# Designing an antibody Fv against a Streptomyces SsgA family regulator

Our target is an SsgA family sporulation/cell division regulator from Streptomyces: MPTHSALADVYMAVAGAGRVPFLAHLFYDSADPYTVQVQFFDRGTALARWHFDRQMLAEGLHRRVGEGDVAFRPHGTADGDEVLMELRDHTAPGLRTAVVGADTATVAEFLEHTYALVPAGTETLDLDGPLQDLLAR

We start from this Fv, numbered sequentially along each chain: VH: QVQLVQSGAEVKKPGASVKVSCKASGYTFTNYLMNWVRQATGQGLEWMGWIYFKSGRTGYAQKFQGRVTMTRNTSISTAYMELSSLRSEDTAVYYCARGELGPYGVTLAYWGQGTTVTVSS VL: QSVLTQPPSVSAAPGQKVTISCSGSSSDFGSRYVSWYQQLPGTAPKLLIYDNNKRPSGIPDRFSGSKSGTSATLGITGLQTGDEADYYCGTSDKSDKLFLVFGGGTKLTVL

Structure prediction before any mutation:
Amino acid sequence: MPTHSALADVYMAVAGAGRVPFLAHLFYDSADPYTVQVQFFDRGTALARWHFDRQMLAEGLHRRVGEGDVAFRPHGTADGDEVLMELRDHTAPGLRTAVVGADTATVAEFLEHTYALVPAGTETLDLDGPLQDLLAR
Amino acid sequence: QVQLVQSGAEVKKPGASVKVSCKASGYTFTNYLMNWVRQATGQGLEWMGWIYFKSGRTGYAQKFQGRVTMTRNTSISTAYMELSSLRSEDTAVYYCARGELGPYGVTLAYWGQGTTVTVSS
Amino acid sequence: QSVLTQPPSVSAAPGQKVTISCSGSSSDFGSRYVSWYQQLPGTAPKLLIYDNNKRPSGIPDRFSGSKSGTSATLGITGLQTGDEADYYCGTSDKSDKLFLVFGGGTKLTVL
Repeated sequence: MPTHSALADVYMAVAGAGRVPFLAHLFYDSADPYTVQVQFFDRGTALARWHFDRQMLAEGLHRRVGEGDVAFRPHGTADGDEVLMELRDHTAPGLRTAVVGADTATVAEFLEHTYALVPAGTETLDLDGPLQDLLAR
Repeated sequence: QVQLVQSGAEVKKPGASVKVSCKASGYTFTNYLMNWVRQATGQGLEWMGWIYFKSGRTGYAQKFQGRVTMTRNTSISTAYMELSSLRSEDTAVYYCARGELGPYGVTLAYWGQGTTVTVSS
Repeated sequence: QSVLTQPPSVSAAPGQKVTISCSGSSSDFGSRYVSWYQQLPGTAPKLLIYDNNKRPSGIPDRFSGSKSGTSATLGITGLQTGDEADYYCGTSDKSDKLFLVFGGGTKLTVL
């Protein structure tokens, strides 16, 4: 199944330290067409891996979307436009939240490649192979 | 179409430094990790570290922390690996290699031709 | 700290089949993904197998990979004299996926 990957610099505000840079690996597998995986790295060490709804991330480039553990929104900075990823861990005592900014153009380019692999609205058309073979008579 | 072309062989004395270059062509250079791997004569492959060309961020193997510096010049699509305080044990062929990152880790799909570094008194 | 162990050498006649093993010293080896590299004499390594059993474009299907919970195996069928090379397994660290580890290498001799 075709896949697409991209690397991105991302930034997280840390109290007393300013904007701390991390590396993110954006990954899309057409076998799981609704989902974008994002793995964060601190100096090469893998951190939590997140699974985002592709359409929600795409909408988040232009307006605030999401609830619960994951939300996205556009944000302008002096250095250019970012998409903010608001990530919440509800499983620990007390709410933990991270806000991670990524360059909008980088995320948009990644998504553009994923939509070239599986266009929006076609994610549900891939029926079982045997059923499709039967219907192609 | 992806090509990695490295600088020529080097002969160095103990205590000196060496800087090897790796020029990339045939793809967008800034969006990939460039890895460095060395191989002493008659021995196996030893991973040294990576550099992300877009930002210049690096990650080094513990063995080389403090002696290795990886840099790049994005305008000429070139990565560099510098190893300082050379010893005879650093005599090896040094390779650059482009990593393909998947959800399960990195694989090295494209390799430079190698640069022989000889450290002798 | 992972260590990947390979036999130092294997040999077989032209036309035969050979396997090369790779085992990890850590308890999490079973959850890792293994790659295989071929290094012909005097050349740079070349990727043969990734993600345990996948072949890059241009690698003939007589090269195969498999992995159990205790070891990974590179299989080569229809051996040719041009297959005489060093073969390395490699993996990423589970926690440091951008960091690589190689096995010690296996010299294949075709007699």

Every structure and outcome here is a computer prediction, and none has been confirmed by experiment.

## Trial 1: heavy N31D, light D96S

We begin with heavy N31D and light D96S. Heavy Asn31 grazes target Leu7, and light Asp96 rests against target Thr45. The pair ranks about level with the start, which remains our baseline. Heavy Asp31 still only brushes Leu7. Light Ser96 gains a hydrogen bond to the backbone of target Gly44, while heavy Leu101 loses one to target His25, so the effects may cancel.

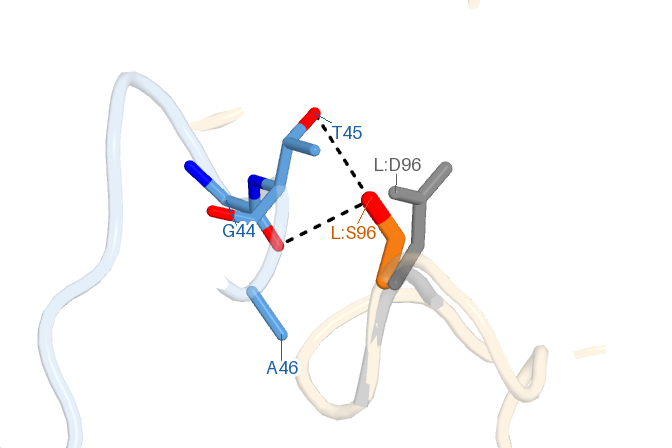
Light D96S near target Gly44, Thr45 and Ala46, with the old side chain gray, the new one orange and target residues blue. Only one of the repeated predictions is pictured each time, with dashes for its possible hydrogen bonds; the text counts only contacts that most of the models share.

## Trial 2: heavy chain unchanged, light L98I

Light L98I moves the branch point of a side chain lying against target Phe41 and Gly44. Predicted affinity falls, so we keep leucine. The variant has no reliable pose to inspect, but since both residues are hydrophobic, shape probably matters here.

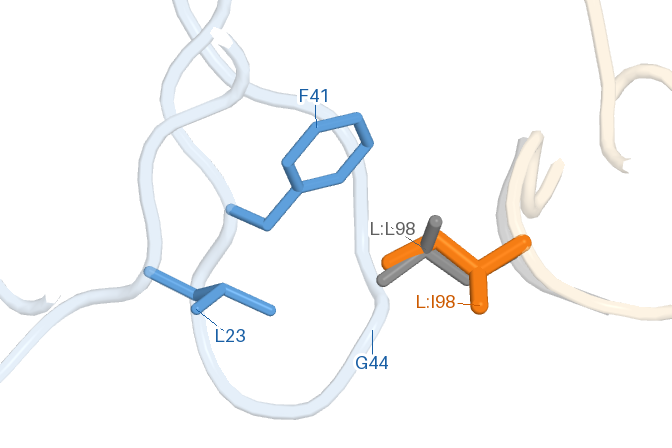
Light L98I with target Leu23, Phe41 and Gly44.

## Trial 3: heavy P103Y, light S95R and L98T

Now heavy P103Y joins light S95R and L98T. Heavy Pro103 touches target Phe27, and its backbone hydrogen-bonds to target Arg49. Light Ser95 pairs backbones with target Ala46, and light Leu98 meets target Phe41 and Gly44. This variant scores below the baseline and is dropped. Its placement is uncertain, and we cannot single out a culprit.

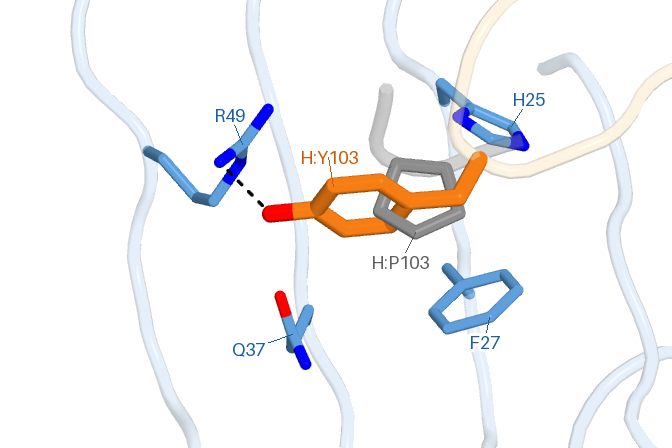
Heavy P103Y with target His25, Phe27 and Arg49.

## Trial 4: heavy Y52F, light F99G

Heavy Y52F removes a hydroxyl, and light F99G removes a whole side chain. Heavy Tyr52 contacts target Leu7, Asp9 and Leu23 and hydrogen-bonds to the Leu7 backbone; light Phe99 skims target Arg43. Computed binding goes up, and we carry both forward.

Heavy Phe52 gives up the hydrogen bond but keeps the packing and adds target Ala8. Light Gly99 has no lasting contact, and light Lys97 no longer sits near the like charge of target Arg49. Closer packing or reduced repulsion could each contribute.

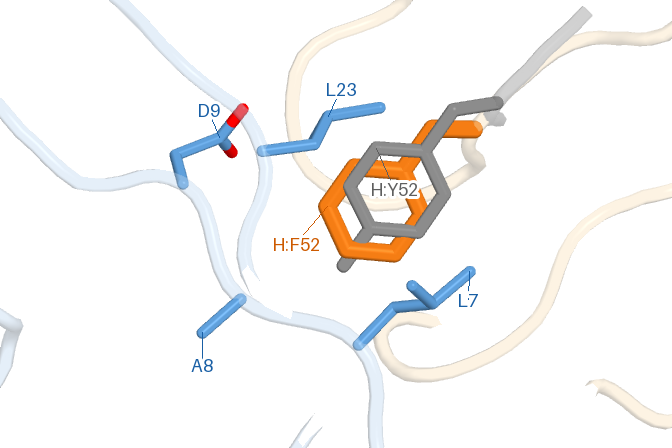
Heavy Y52F with target Leu7, Ala8, Asp9 and Leu23.

## Trial 5: heavy R57M

Heavy R57M replaces an arginine that forms a salt bridge with target Asp9 and leans on target Pro21 and Leu23. The design ranks higher and becomes the baseline. Methionine lies across target Pro21, Phe22 and Leu23. A flexible, nonpolar chain apparently gains more on this hydrophobic strand than the salt bridge provides, perhaps because charged groups pay to shed water.

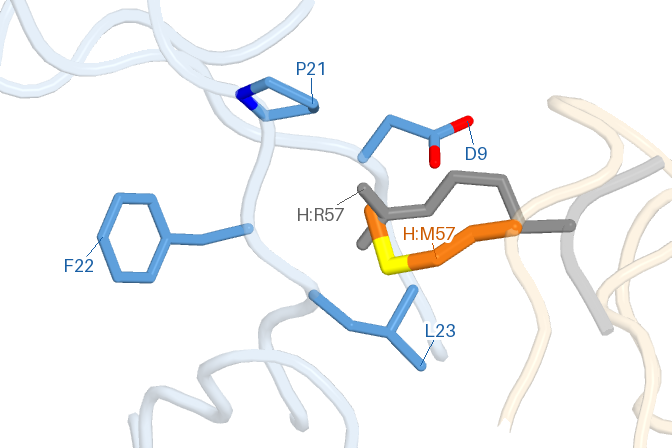
Heavy R57M with target Asp9, Pro21, Phe22 and Leu23.

## Trial 6: heavy L101N, light L98N

Next come heavy L101N and light L98N. The heavy leucine touches target Leu7 and His25, the light one target Phe41. Predicted affinity falls sharply, and both leucines stay. No dependable pose emerges; polar amides are probably poor substitutes against these rings and nonpolar surfaces.

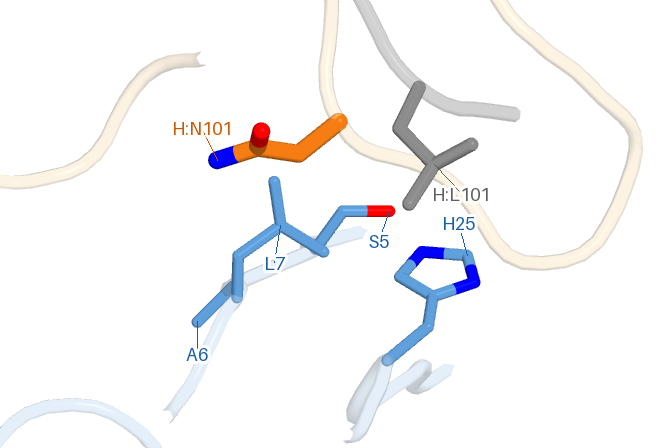
Heavy L101N, laid onto the baseline's pose, with target Ser5, Leu7 and His25.

## Trial 7: heavy L101Y, light D96Y

Heavy L101Y and light D96Y introduce two tyrosines, where the leucine meets target Leu7 and His25 and the aspartate meets target Gly44. The pair ranks lower, and we set it aside. Heavy Tyr101 keeps His25 but trades Leu7 for target Phe41, while light Tyr96 only brushes target Gly44 and Ala46. Light Leu98 gains a backbone hydrogen bond to Gly44, yet the larger rings may fit less well overall.

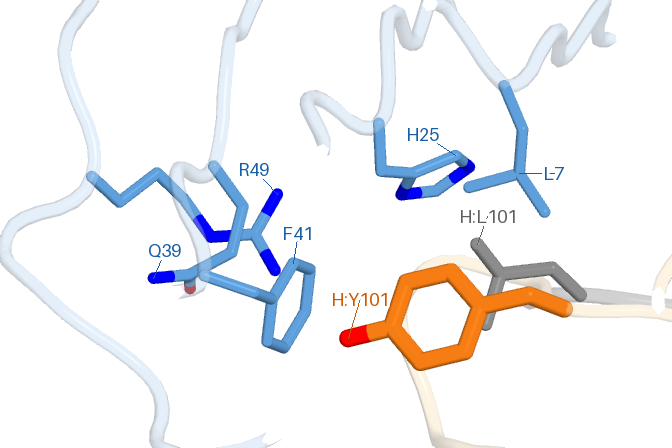
Heavy L101Y with target Leu7, His25 and Phe41.

## Trial 8: heavy L33F, F52Y and L101Q

Heavy L33F, F52Y and L101Q all replace neighbors of target Leu7. Heavy Phe52 also covers target Ala8, Asp9 and Leu23, and heavy Leu101 reaches target His25. The result scores far below the baseline, which stands. Without a trustworthy pose, we can only suspect that added bulk and polarity upset the packing around Leu7.

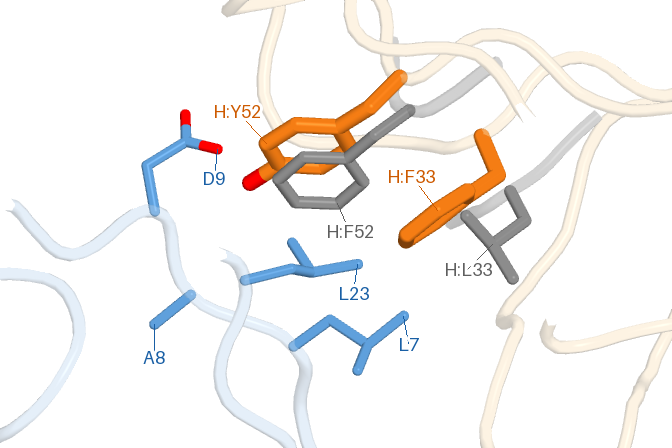
Heavy F52Y and L33F with target Leu7, Ala8, Asp9 and Leu23.

## Trial 9: heavy M57W and P103L

Consider heavy M57W with P103L. The methionine spans target Pro21, Phe22 and Leu23; the proline touches target Phe27 and bonds through its backbone to target Arg49. Computed binding goes down steeply, so neither is kept.

Heavy Trp57 holds Pro21 and Phe22 but exchanges Leu23 for target Arg43. Heavy Leu103 retains Phe27 and loses the hydrogen bond. Tryptophan may be too bulky, or proline's rigidity may be what positions the loop.

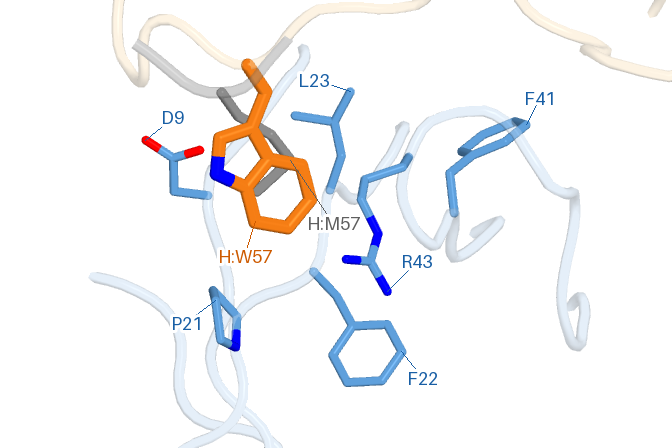
Heavy M57W with target Pro21, Phe22, Leu23 and Arg43.

## Trial 10: heavy L101S, light D96E

Heavy L101S shortens the side chain against target Leu7 and His25, while light D96E lengthens the one against target Gly44. This design ranks much lower and is discarded. It cannot be placed with confidence, though lost hydrophobic packing at heavy position 101 is a plausible cause.

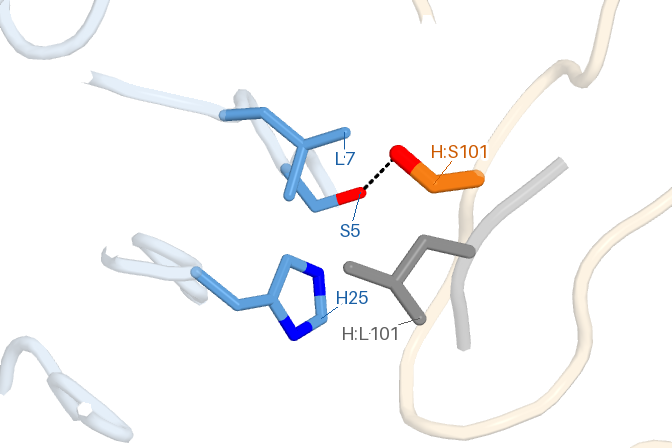
Heavy L101S with target Ser5, Leu7 and His25.

## Trial 11: heavy G99A, light G30A and R32T

Heavy G99A arrives with light G30A and R32T, all at positions without steady target contact. Predicted affinity rises, and all three enter the baseline. The new residues make no steady contact either, and heavy Lys54 loses its hydrogen bond to target Thr106, so contacts do not explain the gain. Replacing glycines might stiffen the loops.

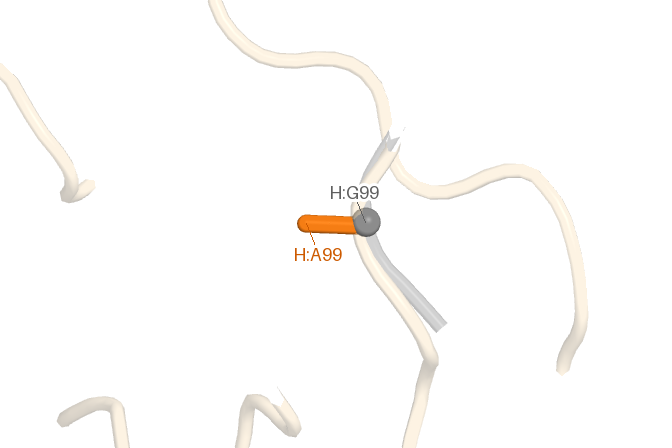
Heavy G99A, with no target residue close enough to draw.

## Trial 12: heavy F53P, light Y33D

Heavy F53P and light Y33D replace two aromatic residues, neither consistently touching the target. The variant scores above the baseline and takes its place. Neither newcomer settles against the target, and heavy Leu101 loses its packing with target Leu7. Again the contacts offer no explanation, although loop shape could play a part.

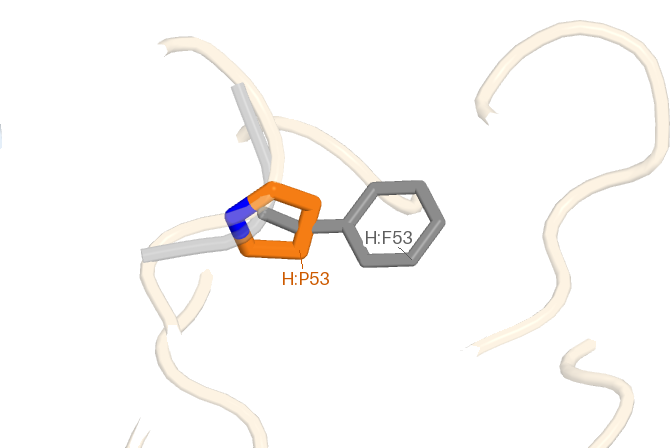
Heavy F53P, with no target residue near enough to show.

## Trial 13: heavy L101Y

Now we see heavy L101Y alone. Here the leucine rests on target His25, and its backbone hydrogen-bonds to target Ser5. Computed binding goes down, and leucine remains. Tyrosine keeps His25 but lacks the Ser5 bond. As in trial 7, the large ring seems a poorer fit, and this time the change is isolated.

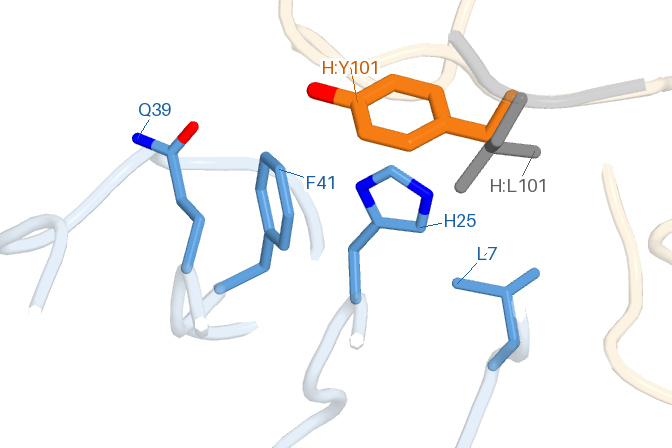
Heavy L101Y with target Leu7, His25, Gln39 and Phe41.

## Trial 14: heavy W50K, F52D and S55H

Heavy W50K, F52D and S55H all lie in CDR-H2. The tryptophan contacts target Leu23 and Arg43, the phenylalanine covers target Leu7 through Asp9 and Leu23, and the serine hydrogen-bonds to Asp9. Predicted affinity falls a long way, and the baseline holds. The pose is unresolved, but charges probably suit this largely nonpolar patch badly, and heavy Asp52 could repel target Asp9.

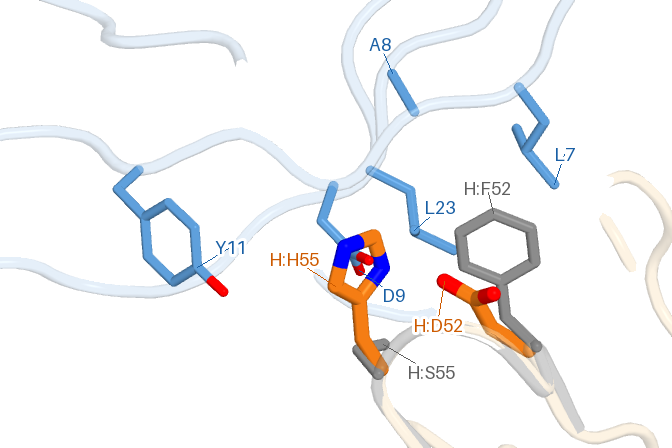
Heavy F52D and S55H, laid onto the baseline's pose, with target Leu7, Asp9, Tyr11 and Leu23.

## Trial 15: heavy L101K and Y104F

Heavy L101K and Y104F alter CDR-H3, where the leucine engages target Ser5 and His25 and the tyrosine just reaches target Arg49. The pair ranks far lower and is not adopted. We have no secure pose, but a penalty for charged lysine would agree with the other polar replacements at heavy position 101.

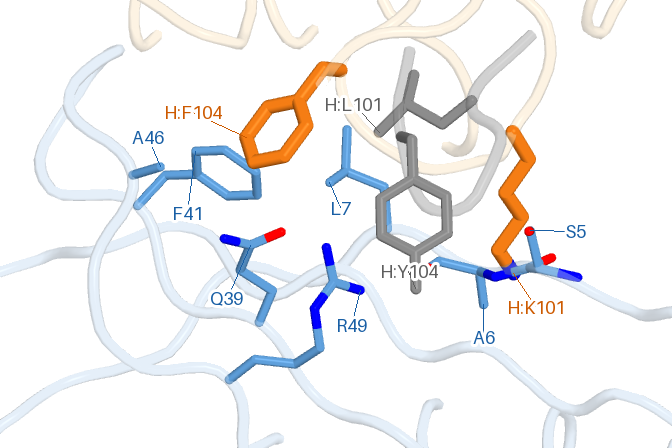
Heavy L101K and Y104F, laid onto the baseline's pose, with target Ser5, Leu7, Phe41 and Arg49.

## What this target wants

The best design is the one from trial 12: VH: QVQLVQSGAEVKKPGASVKVSCKASGYTFTNYLMNWVRQATGQGLEWMGWIFPKSGMTGYAQKFQGRVTMTRNTSISTAYMELSSLRSEDTAVYYCARAELGPYGVTLAYWGQGTTVTVSS VL: QSVLTQPPSVSAAPGQKVTISCSGSSSDFASTDVSWYQQLPGTAPKLLIYDNNKRPSGIPDRFSGSKSGTSATLGITGLQTGDEADYYCGTSDKSDKLGLVFGGGTKLTVL

It carries heavy Y52F, F53P, R57M and G99A, with light G30A, R32T, Y33D and F99G. It ranks far higher than the start, and its interface is predicted with confidence.

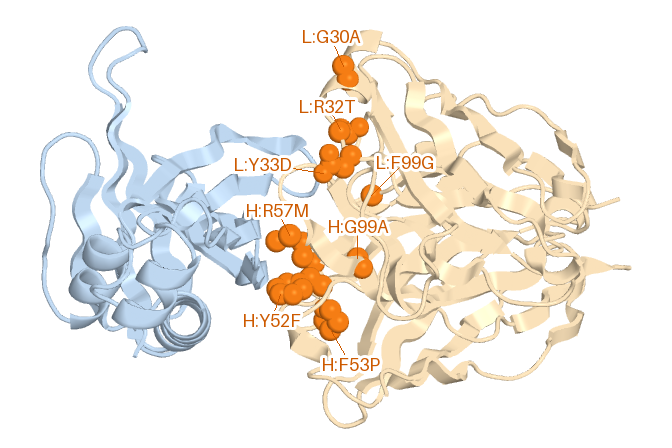
The final complex, with the target pale blue, the binder pale orange and changed side chains as orange spheres.

The predictions favor well-fitted nonpolar side chains against the target's strands. Heavy Leu33, Trp50 and Phe52 cover the patch around target Leu7 and Leu23, while small, polar heavy Ser55 bonds to target Asp9. Flexible methionine at heavy position 57, across target Pro21 to Leu23, is the only gain traced to a single change.

They also favor leucine at heavy position 101, against target His25, and at light position 98, against target Phe41. Heavy Pro103 supplies packing with target Phe27 and a backbone bond to target Arg49. Light Asp96 and Lys97 engage target Gly44, with the lysine also lying along target Phe41 and Ala46.

On this computed evidence, avoid tyrosine at heavy position 101 and isoleucine at light position 98. Be wary of adding charge, polarity or bulk at the nonpolar contacts, though most such changes are tested only in combination. Finally, the predictions reward exploring loop positions that make no steady contact with the target.